# Mutating a minibinder against a 4'-phosphopantetheinyl transferase domain-containing protein

The target, from Thalassospira alkalitolerans: MLGDLGRRIWVGVDIETVREASGRSVVVCNGVRYCASISHSRDLVAVAISTRPGGMIGIDIEYRDPNRDIDALSRWLFDGDANGRDFYQGWCNYEAAFKATGQTDPVAQSQAEVIAIATMDEFSGSLARI

The starting binder, 71 residues long: MIKKIEVDEIIIIGNKDDEDVFIKIAQEEMSKPEPGEYEIEAENGKYRAKYEIIDNNLYQTLEKIEEVEEQ

Predicted structure:
Amino acid sequence: MLGDLGRRIWVGVDIETVREASGRSVVVCNGVRYCASISHSRDLVAVAISTRPGGMIGIDIEYRDPNRDIDALSRWLFDGDANGRDFYQGWCNYEAAFKATGQTDPVAQSQAEVIAIATMDEFSGSLARI
Amino acid sequence: MIKKIEVDEIIIIGNKDDEDVFIKIAQEEMSKPEPGEYEIEAENGKYRAKYEIIDNNLYQTLEKIEEVEEQ
Repeated sequence: MLGDLGRRIWVGVDIETVREASGRSVVVCNGVRYCASISHSRDLVAVAISTRPGGMIGIDIEYRDPNRDIDALSRWLFDGDANGRDFYQGWCNYEAAFKATGQTDPVAQSQAEVIAIATMDEFSGSLARI
Repeated sequence: MIKKIEVDEIIIIGNKDDEDVFIKIAQEEMSKPEPGEYEIEAENGKYRAKYEIIDNNLYQTLEKIEEVEEQ
């Protein structure tokens, strides 16, 4: 079933990844530039590519390490109200929004839409986009 | 009836040792498949790909299933 349904072959397409002076990744496909963002955590990589003209994006994935000391970061992230909050998902949201906007200020970051993304069970992930 | 699905973002997830292949898979004209599971043949092997569309974003989860290099 799987082998019959979905064999795909790529032909005749020049693709490269370049890093701009700003530190952003760009995917160039047949001379067309697409905004991209890449995140690594442990042995997992997540790559986001925007198909929207002029789209700005950020992606972040984080391994949910149960042994990591997250107390100080969690208090900072949630402005002291960390009880019952999911640190790893919140951290992914913050990092993705920072990558999309270049800003740490919450008002400036609010211009990005941030969504949780599907990853592996042991990871959190977020996509931010403008 | 066959409907083309336009997506806003493509999200590719897999093992970081295969990152070079992920960049090649990012082509829009080759990355607009219907949701499902597929085998993708690349220069360095075969991959199982799971494609899902969630909120107009295409998710591609890739797992390498076969090496092709031999001596």

The site centred on a target strand running from Leu44 to Ser50. The binder's first strand paired with it through backbone hydrogen bonds to Val45, Val47 and Ile49, while its helix lay against target Trp10, Val13 and Ile15. At one end of the pairing, binder Glu9 formed salt bridges with target Arg52 and Arg129; at the other, binder Lys16 met target His40 and Asp43.

All structures and binding outcomes here were computed, not measured. Each trial mutated the reference, the best binder so far, and was compared with it.

## Trial 1: Ile11Tyr

The short version for Ile11Tyr was a prediction of much worse binding. Ile11, on the binder's pairing strand, had packed against target Ile117. With tyrosine, the complex could not be modelled reliably, perhaps because a long ring with a polar tip fitted poorly where a compact hydrocarbon had sat.

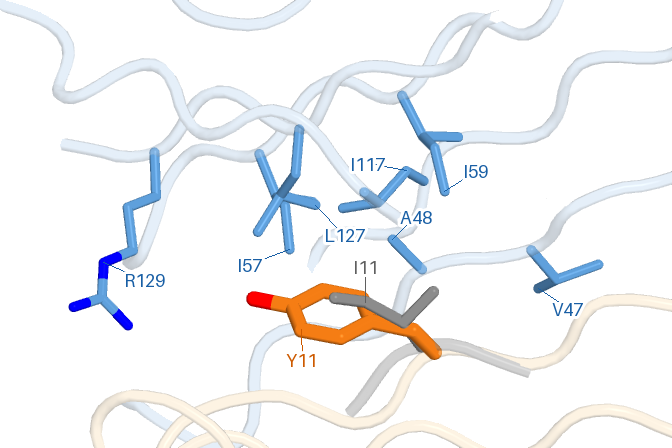
Ile11Tyr near target Ile117 and Leu127, with the old side chain gray, the new one orange and target residues blue. Here and below, any dashes link polar atoms that lie close in one sampled model; only those that persist from model to model count as bonds in the text.

## Trial 2: Gly14Glu

With Gly14Glu, predicted binding came out far weaker than for the reference. Gly14, further along the same strand, had hydrogen-bonded backbone to backbone with target Val45. The mutant had no dependable binding geometry. Glycine lacks a side chain, so glutamate may have forced both bulk and charge into a tight space.

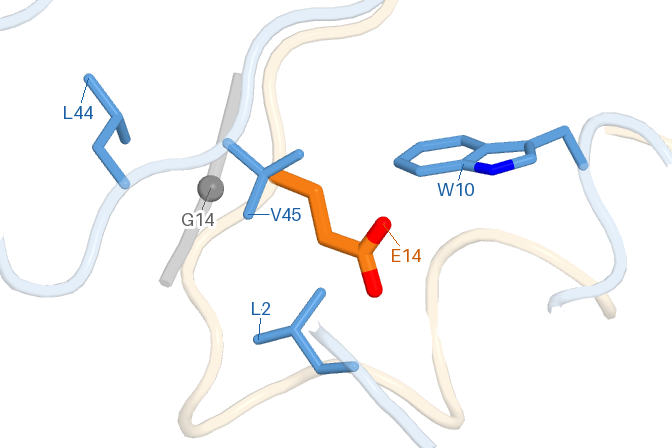
Gly14Glu with target Trp10, Leu44 and Val45.

## Trial 3: Ile12Tyr

The outcome of Ile12Tyr for target engagement was a predicted loss. Binder Ile12 had paired with the backbone of target Val47, in the middle of the strand. The mutant's placement was too uncertain to read contacts from, though an aromatic ring may have crowded the pairing.

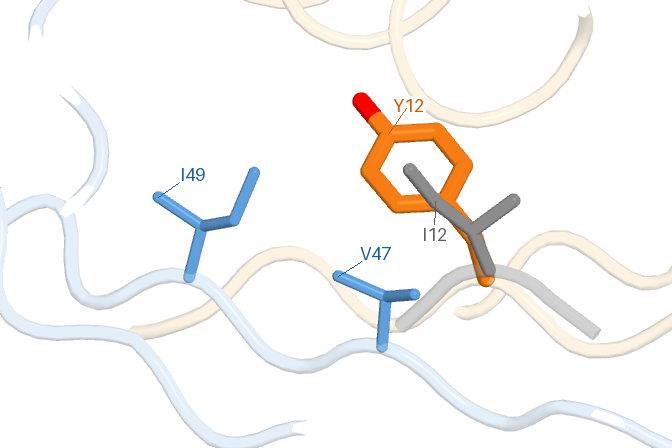
Ile12Tyr beside target Val47 and Ile49.

## Trial 4: Ile12Leu

For Ile12Leu, the prediction was essentially no change. Leucine kept the backbone bond to target Val47 and also packed against that residue, while the binder shifted position. A nonpolar side chain of the same size seemed acceptable here, but the reference kept isoleucine.

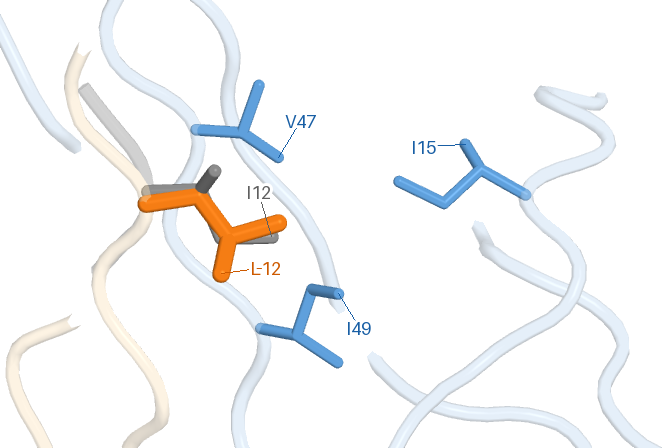
Ile12Leu with target Ile15, Val47 and Ile49.

## Trial 5: Lys16Arg

With Lys16Arg, modelled binding came out stronger, and this design became the reference. In the loop after the binder's first strand, arginine did what lysine had done: it packed against target His40, Asp43 and Val45, and hydrogen-bonded to the backbones of Arg42 and Asp43. Elsewhere, binder Lys24 gained packing on target Ile15, and binder Gln27 on target Cys29. Arginine's broad, flat charged group may have suited this polar turn, but the unchanged local contacts left the cause open.

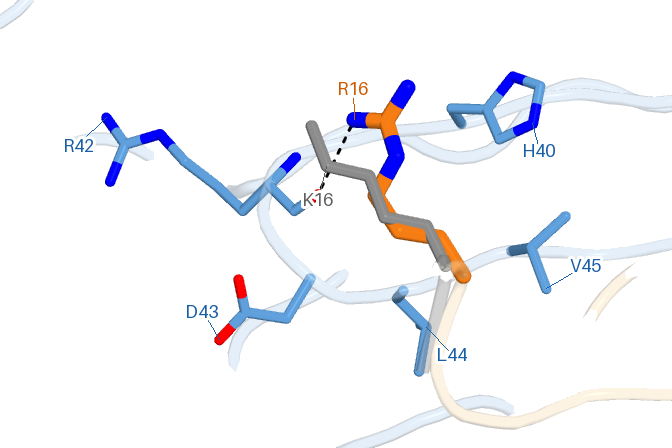
Lys16Arg among target His40, Arg42, Asp43 and Val45.

## Trial 6: Thr61Tyr

Thr61Tyr brought a predicted improvement and was carried forward. Threonine, on the binder's fourth strand, had only grazed target Met120. Tyrosine packed against target Ala118 and hydrogen-bonded to its backbone, suggesting that a long ring with a hydroxyl could bridge the gap to this loop. A like-charge pairing of binder Lys46 with target Arg7 also disappeared.

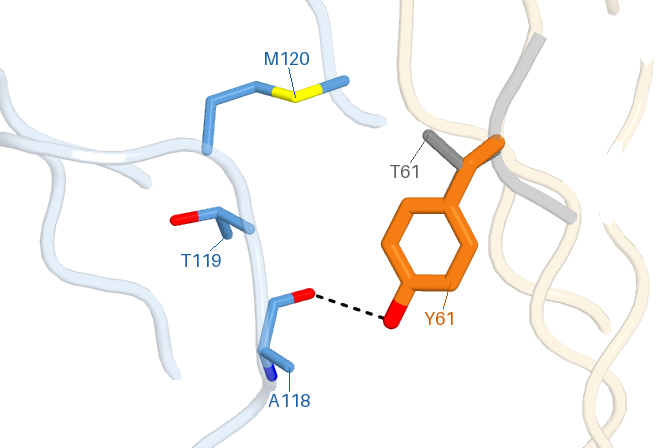
Thr61Tyr beside target Ala118, Thr119 and Met120.

## Trial 7: Ile12Phe

In short, Ile12Phe was expected to bind much worse. Phenylalanine retained the backbone bond and packing with target Val47, but the binder shifted. Its Glu9, Glu19 and Ile23 lost packing on target Arg52, Ile38 and Val27, respectively. Since tyrosine had also fared poorly and leucine was tolerated, ring bulk was a likelier problem than tyrosine's hydroxyl.

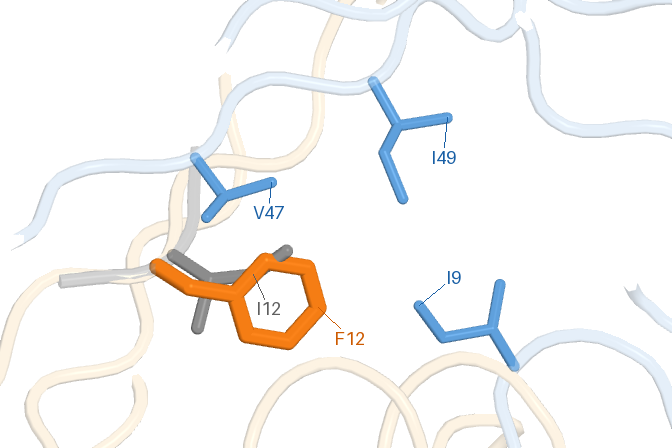
Ile12Phe with target Ile9, Val47 and Ile49.

## Trial 8: Glu37Asp

With Glu37Asp, computed binding was about equal to the reference. On the binder's second strand, glutamate had brushed target Asp4 and Leu5; the shorter aspartate brushed Leu2 and Gly6. Target Arg129 gained a salt bridge with binder Asp8 and lost a hydrogen bond with binder Asn57, changes that may have offset each other.

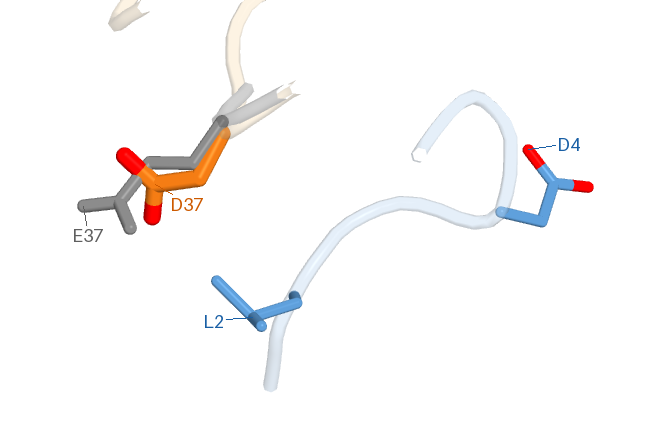
Glu37Asp near target Leu2 and Asp4.

## Trial 9: Tyr61Val

The predicted outcome of Tyr61Val was a loss, so tyrosine stayed. Valine gave up the packing and hydrogen bond with target Ala118 and, like the original threonine, scarcely reached Met120. Binder Glu9 also lost its hold on target Ser50 and its packing on Arg52. Short, branched side chains apparently could not span this gap, whether polar or not.

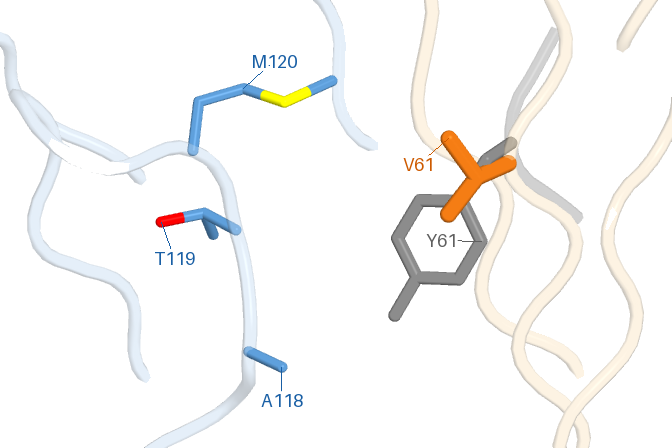
Tyr61Val beside target Ala118, Thr119 and Met120.

## Trial 10: Glu41Asp

The short version for Glu41Asp was likely no change in binding. In the reference, this residue on the binder's second strand only skimmed target Arg8 and Ile9. Aspartate kept the negative charge and a faint touch on Ile9, so shortening the side chain probably had little to disturb.

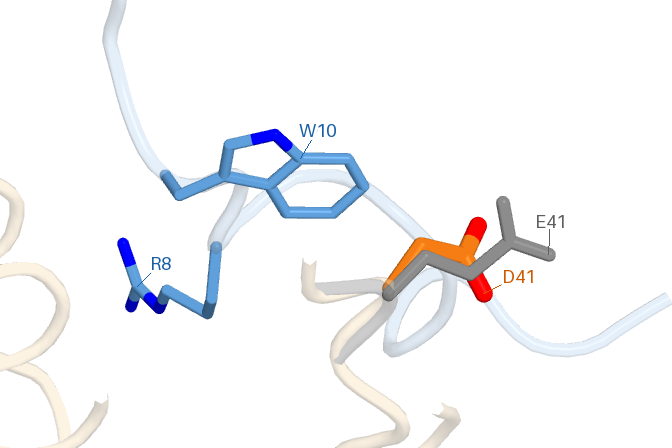
Glu41Asp near target Arg8 and Trp10.

## Trial 11: Asn56Asp

With Asn56Asp, predicted binding came out weaker. Neither residue made lasting contact with the target from this binder loop. Binder Ile11 gained packing on target Ile117, while binder Glu9 lost packing on target Arg52. The added charge may have acted indirectly, but the contacts offered no clear explanation.

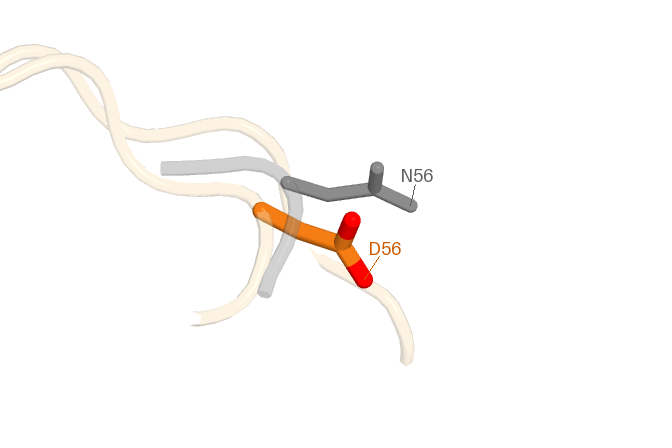
Asn56Asp, with no target residue close enough to be drawn.

## Trial 12: Glu41Arg

Glu41Arg left modelled engagement about where it was. Arginine, like glutamate, made only glancing contact with target Arg8 and Ile9, and binder Ile11 picked up packing on target Leu127. With both shortening and charge reversal tolerated, position 41 appeared to contribute little.

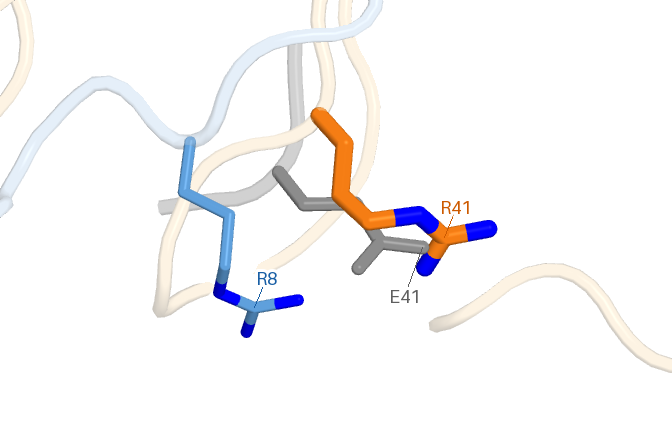
Glu41Arg near target Arg8.

## Trial 13: Asn15Ile

For Asn15Ile, the forecast was worse binding. Asparagine, at the end of the binder's first strand, had lightly touched target Asp43 and Val45. Isoleucine packed on target Asp43 and Met120, but the binder moved: its Arg16 lost the hydrogen bond to target Arg42, and its Glu19 lost packing on target Ile38 and Val45. The new contacts seemingly cost more than they supplied.

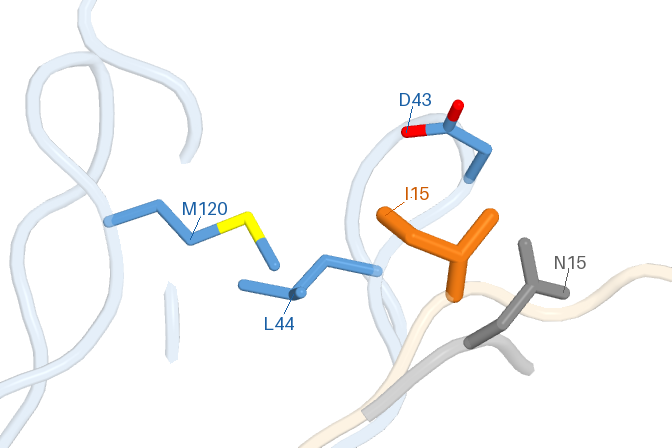
Asn15Ile with target Asp43, Leu44 and Met120.

## Trial 14: Ile13Phe

With Ile13Phe, computed binding fell below that of the reference. From the pairing strand, isoleucine had packed against target Leu44, Ala46, Thr119 and Met120. Phenylalanine traded Met120 for Ile117 and Ala118, and neighbouring binder Ile12 lost its packing on target Val47. The ring may have reached further at the expense of a close fit between the strands.

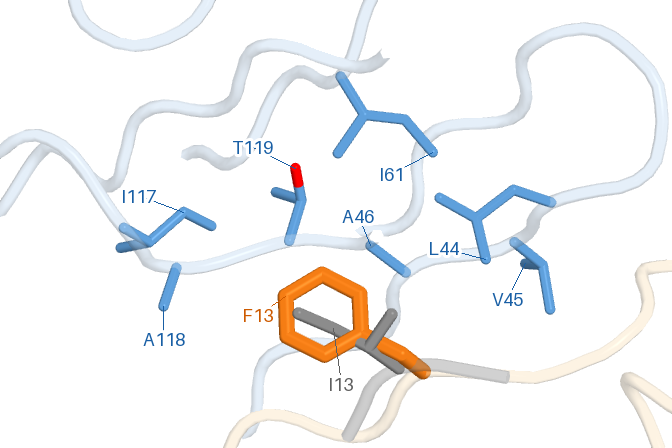
Ile13Phe among target Leu44, Ala46, Ile117, Ala118 and Thr119.

## Trial 15: Glu28Tyr

The outcome of Glu28Tyr was no appreciable change in predicted engagement. Both residues packed against target Ile9 from the binder's helix. The ring found no new partner, which probably explained why the extra nonpolar surface earned nothing.

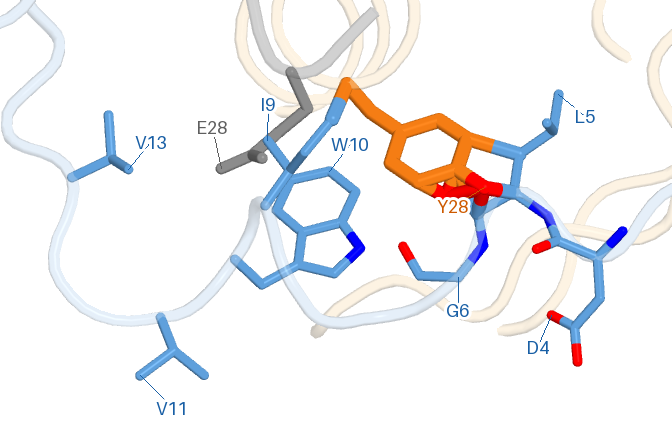
Glu28Tyr near target Ile9, Trp10 and Val11.

## Trial 16: Glu37Tyr

In brief, Glu37Tyr was expected to bind like the reference. Glutamate had grazed target Asp4 and Leu5, and tyrosine grazed only Leu5. Together with the aspartate result, this suggested that binder position 37 was too peripheral for size or charge to matter much.

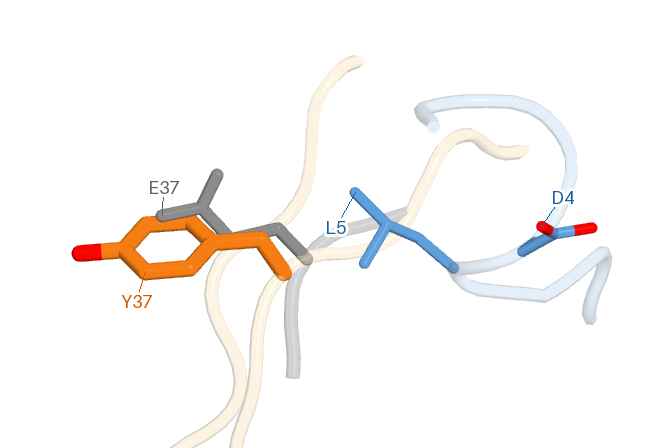
Glu37Tyr near target Asp4 and Leu5.

## Trial 17: Ala42Gly

With Ala42Gly, modelled binding came out weaker. Neither residue, on the binder's second strand, touched the target consistently. Binder Asp8 gained a salt bridge with target Arg129, but binder Glu9, Arg16 and Glu19 lost packing on target Arg52, Val45 and Ile38, respectively. Glycine makes a backbone more flexible and may have loosened the fold supporting those residues.

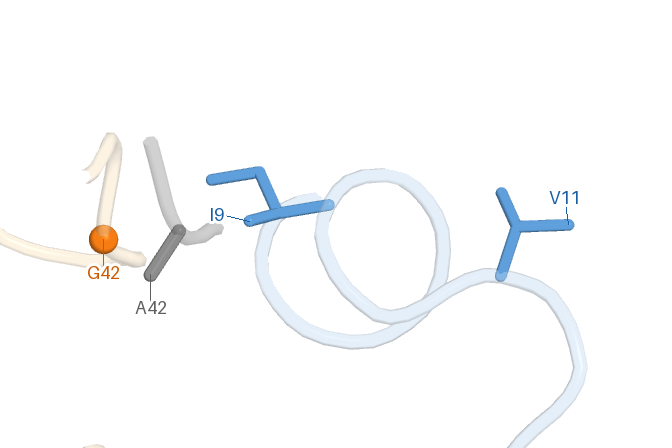
Ala42Gly with target Ile9 and Val11.

## Trial 18: Gln27Met

The outcome of Gln27Met was a predicted improvement, and the mutation was kept. From the binder's helix, glutamine had packed against target Val13, Ile15 and Cys29. Methionine left Val13, retained Ile15 and Cys29, and added target Val27, Tyr34 and Ile49. Binder Ile11 also gained packing on target Leu127. A flexible, nonpolar side chain plausibly suited this hydrophobic patch better than an amide needing hydrogen-bond partners.

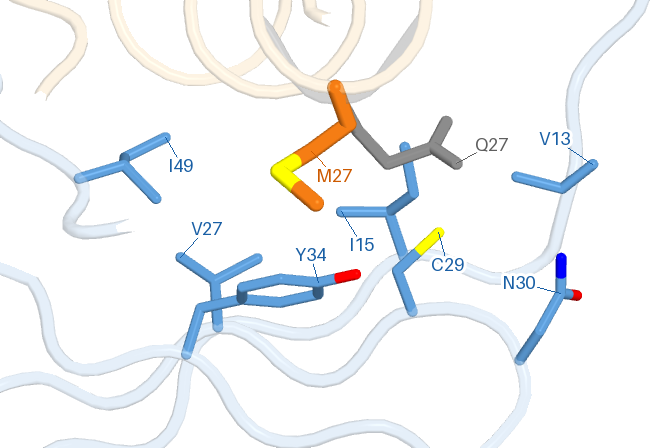
Gln27Met among target Ile15, Val27, Cys29, Tyr34 and Ile49.

## The final design

The best design was Lys16Arg/Gln27Met/Thr61Tyr. It was predicted to bind far better than the starting binder, and its interface was modelled with confidence.

Its sequence: MIKKIEVDEIIIIGNRDDEDVFIKIAMEEMSKPEPGEYEIEAENGKYRAKYEIIDNNLYQYLEKIEEVEEQ

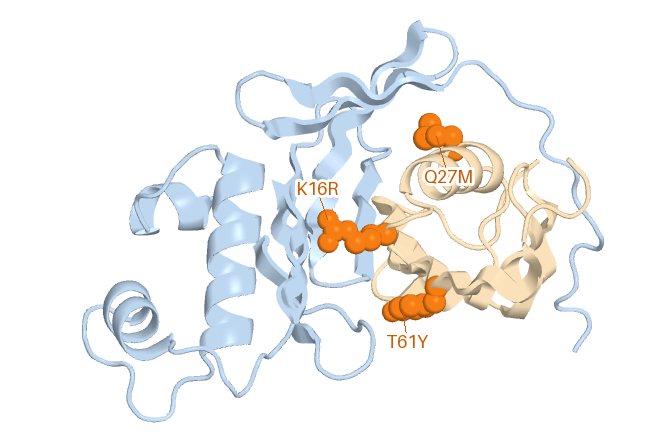
The whole final complex, with the target pale blue, the binder pale orange and the side chains that differ from the start as orange spheres.

## What this target wants from a binder

The predictions favored a closely paired strand along target Val45 to Ile49, with isoleucine at binder positions 11 and 13, isoleucine or leucine at 12, and glycine at 14. They disfavored aromatic rings at 11 to 13, glutamate at 14 and isoleucine in place of Asn15.

Around that strand, they favored arginine at binder position 16 against the target's His40 to Asp43 turn, methionine at 27 in the hydrophobic patch around target Ile15 and Tyr34, and tyrosine at 61, long enough to reach the backbone of target Ala118. Binder Glu9 held salt bridges to target Arg52 and Arg129 in both the starting and final models, though it was never mutated.

Binder positions 28, 37 and 41 tolerated the replacements tried without predicted gain. The models did favor keeping binder Ala42 over glycine and Asn56 over aspartate, even though neither made steady contact with the target.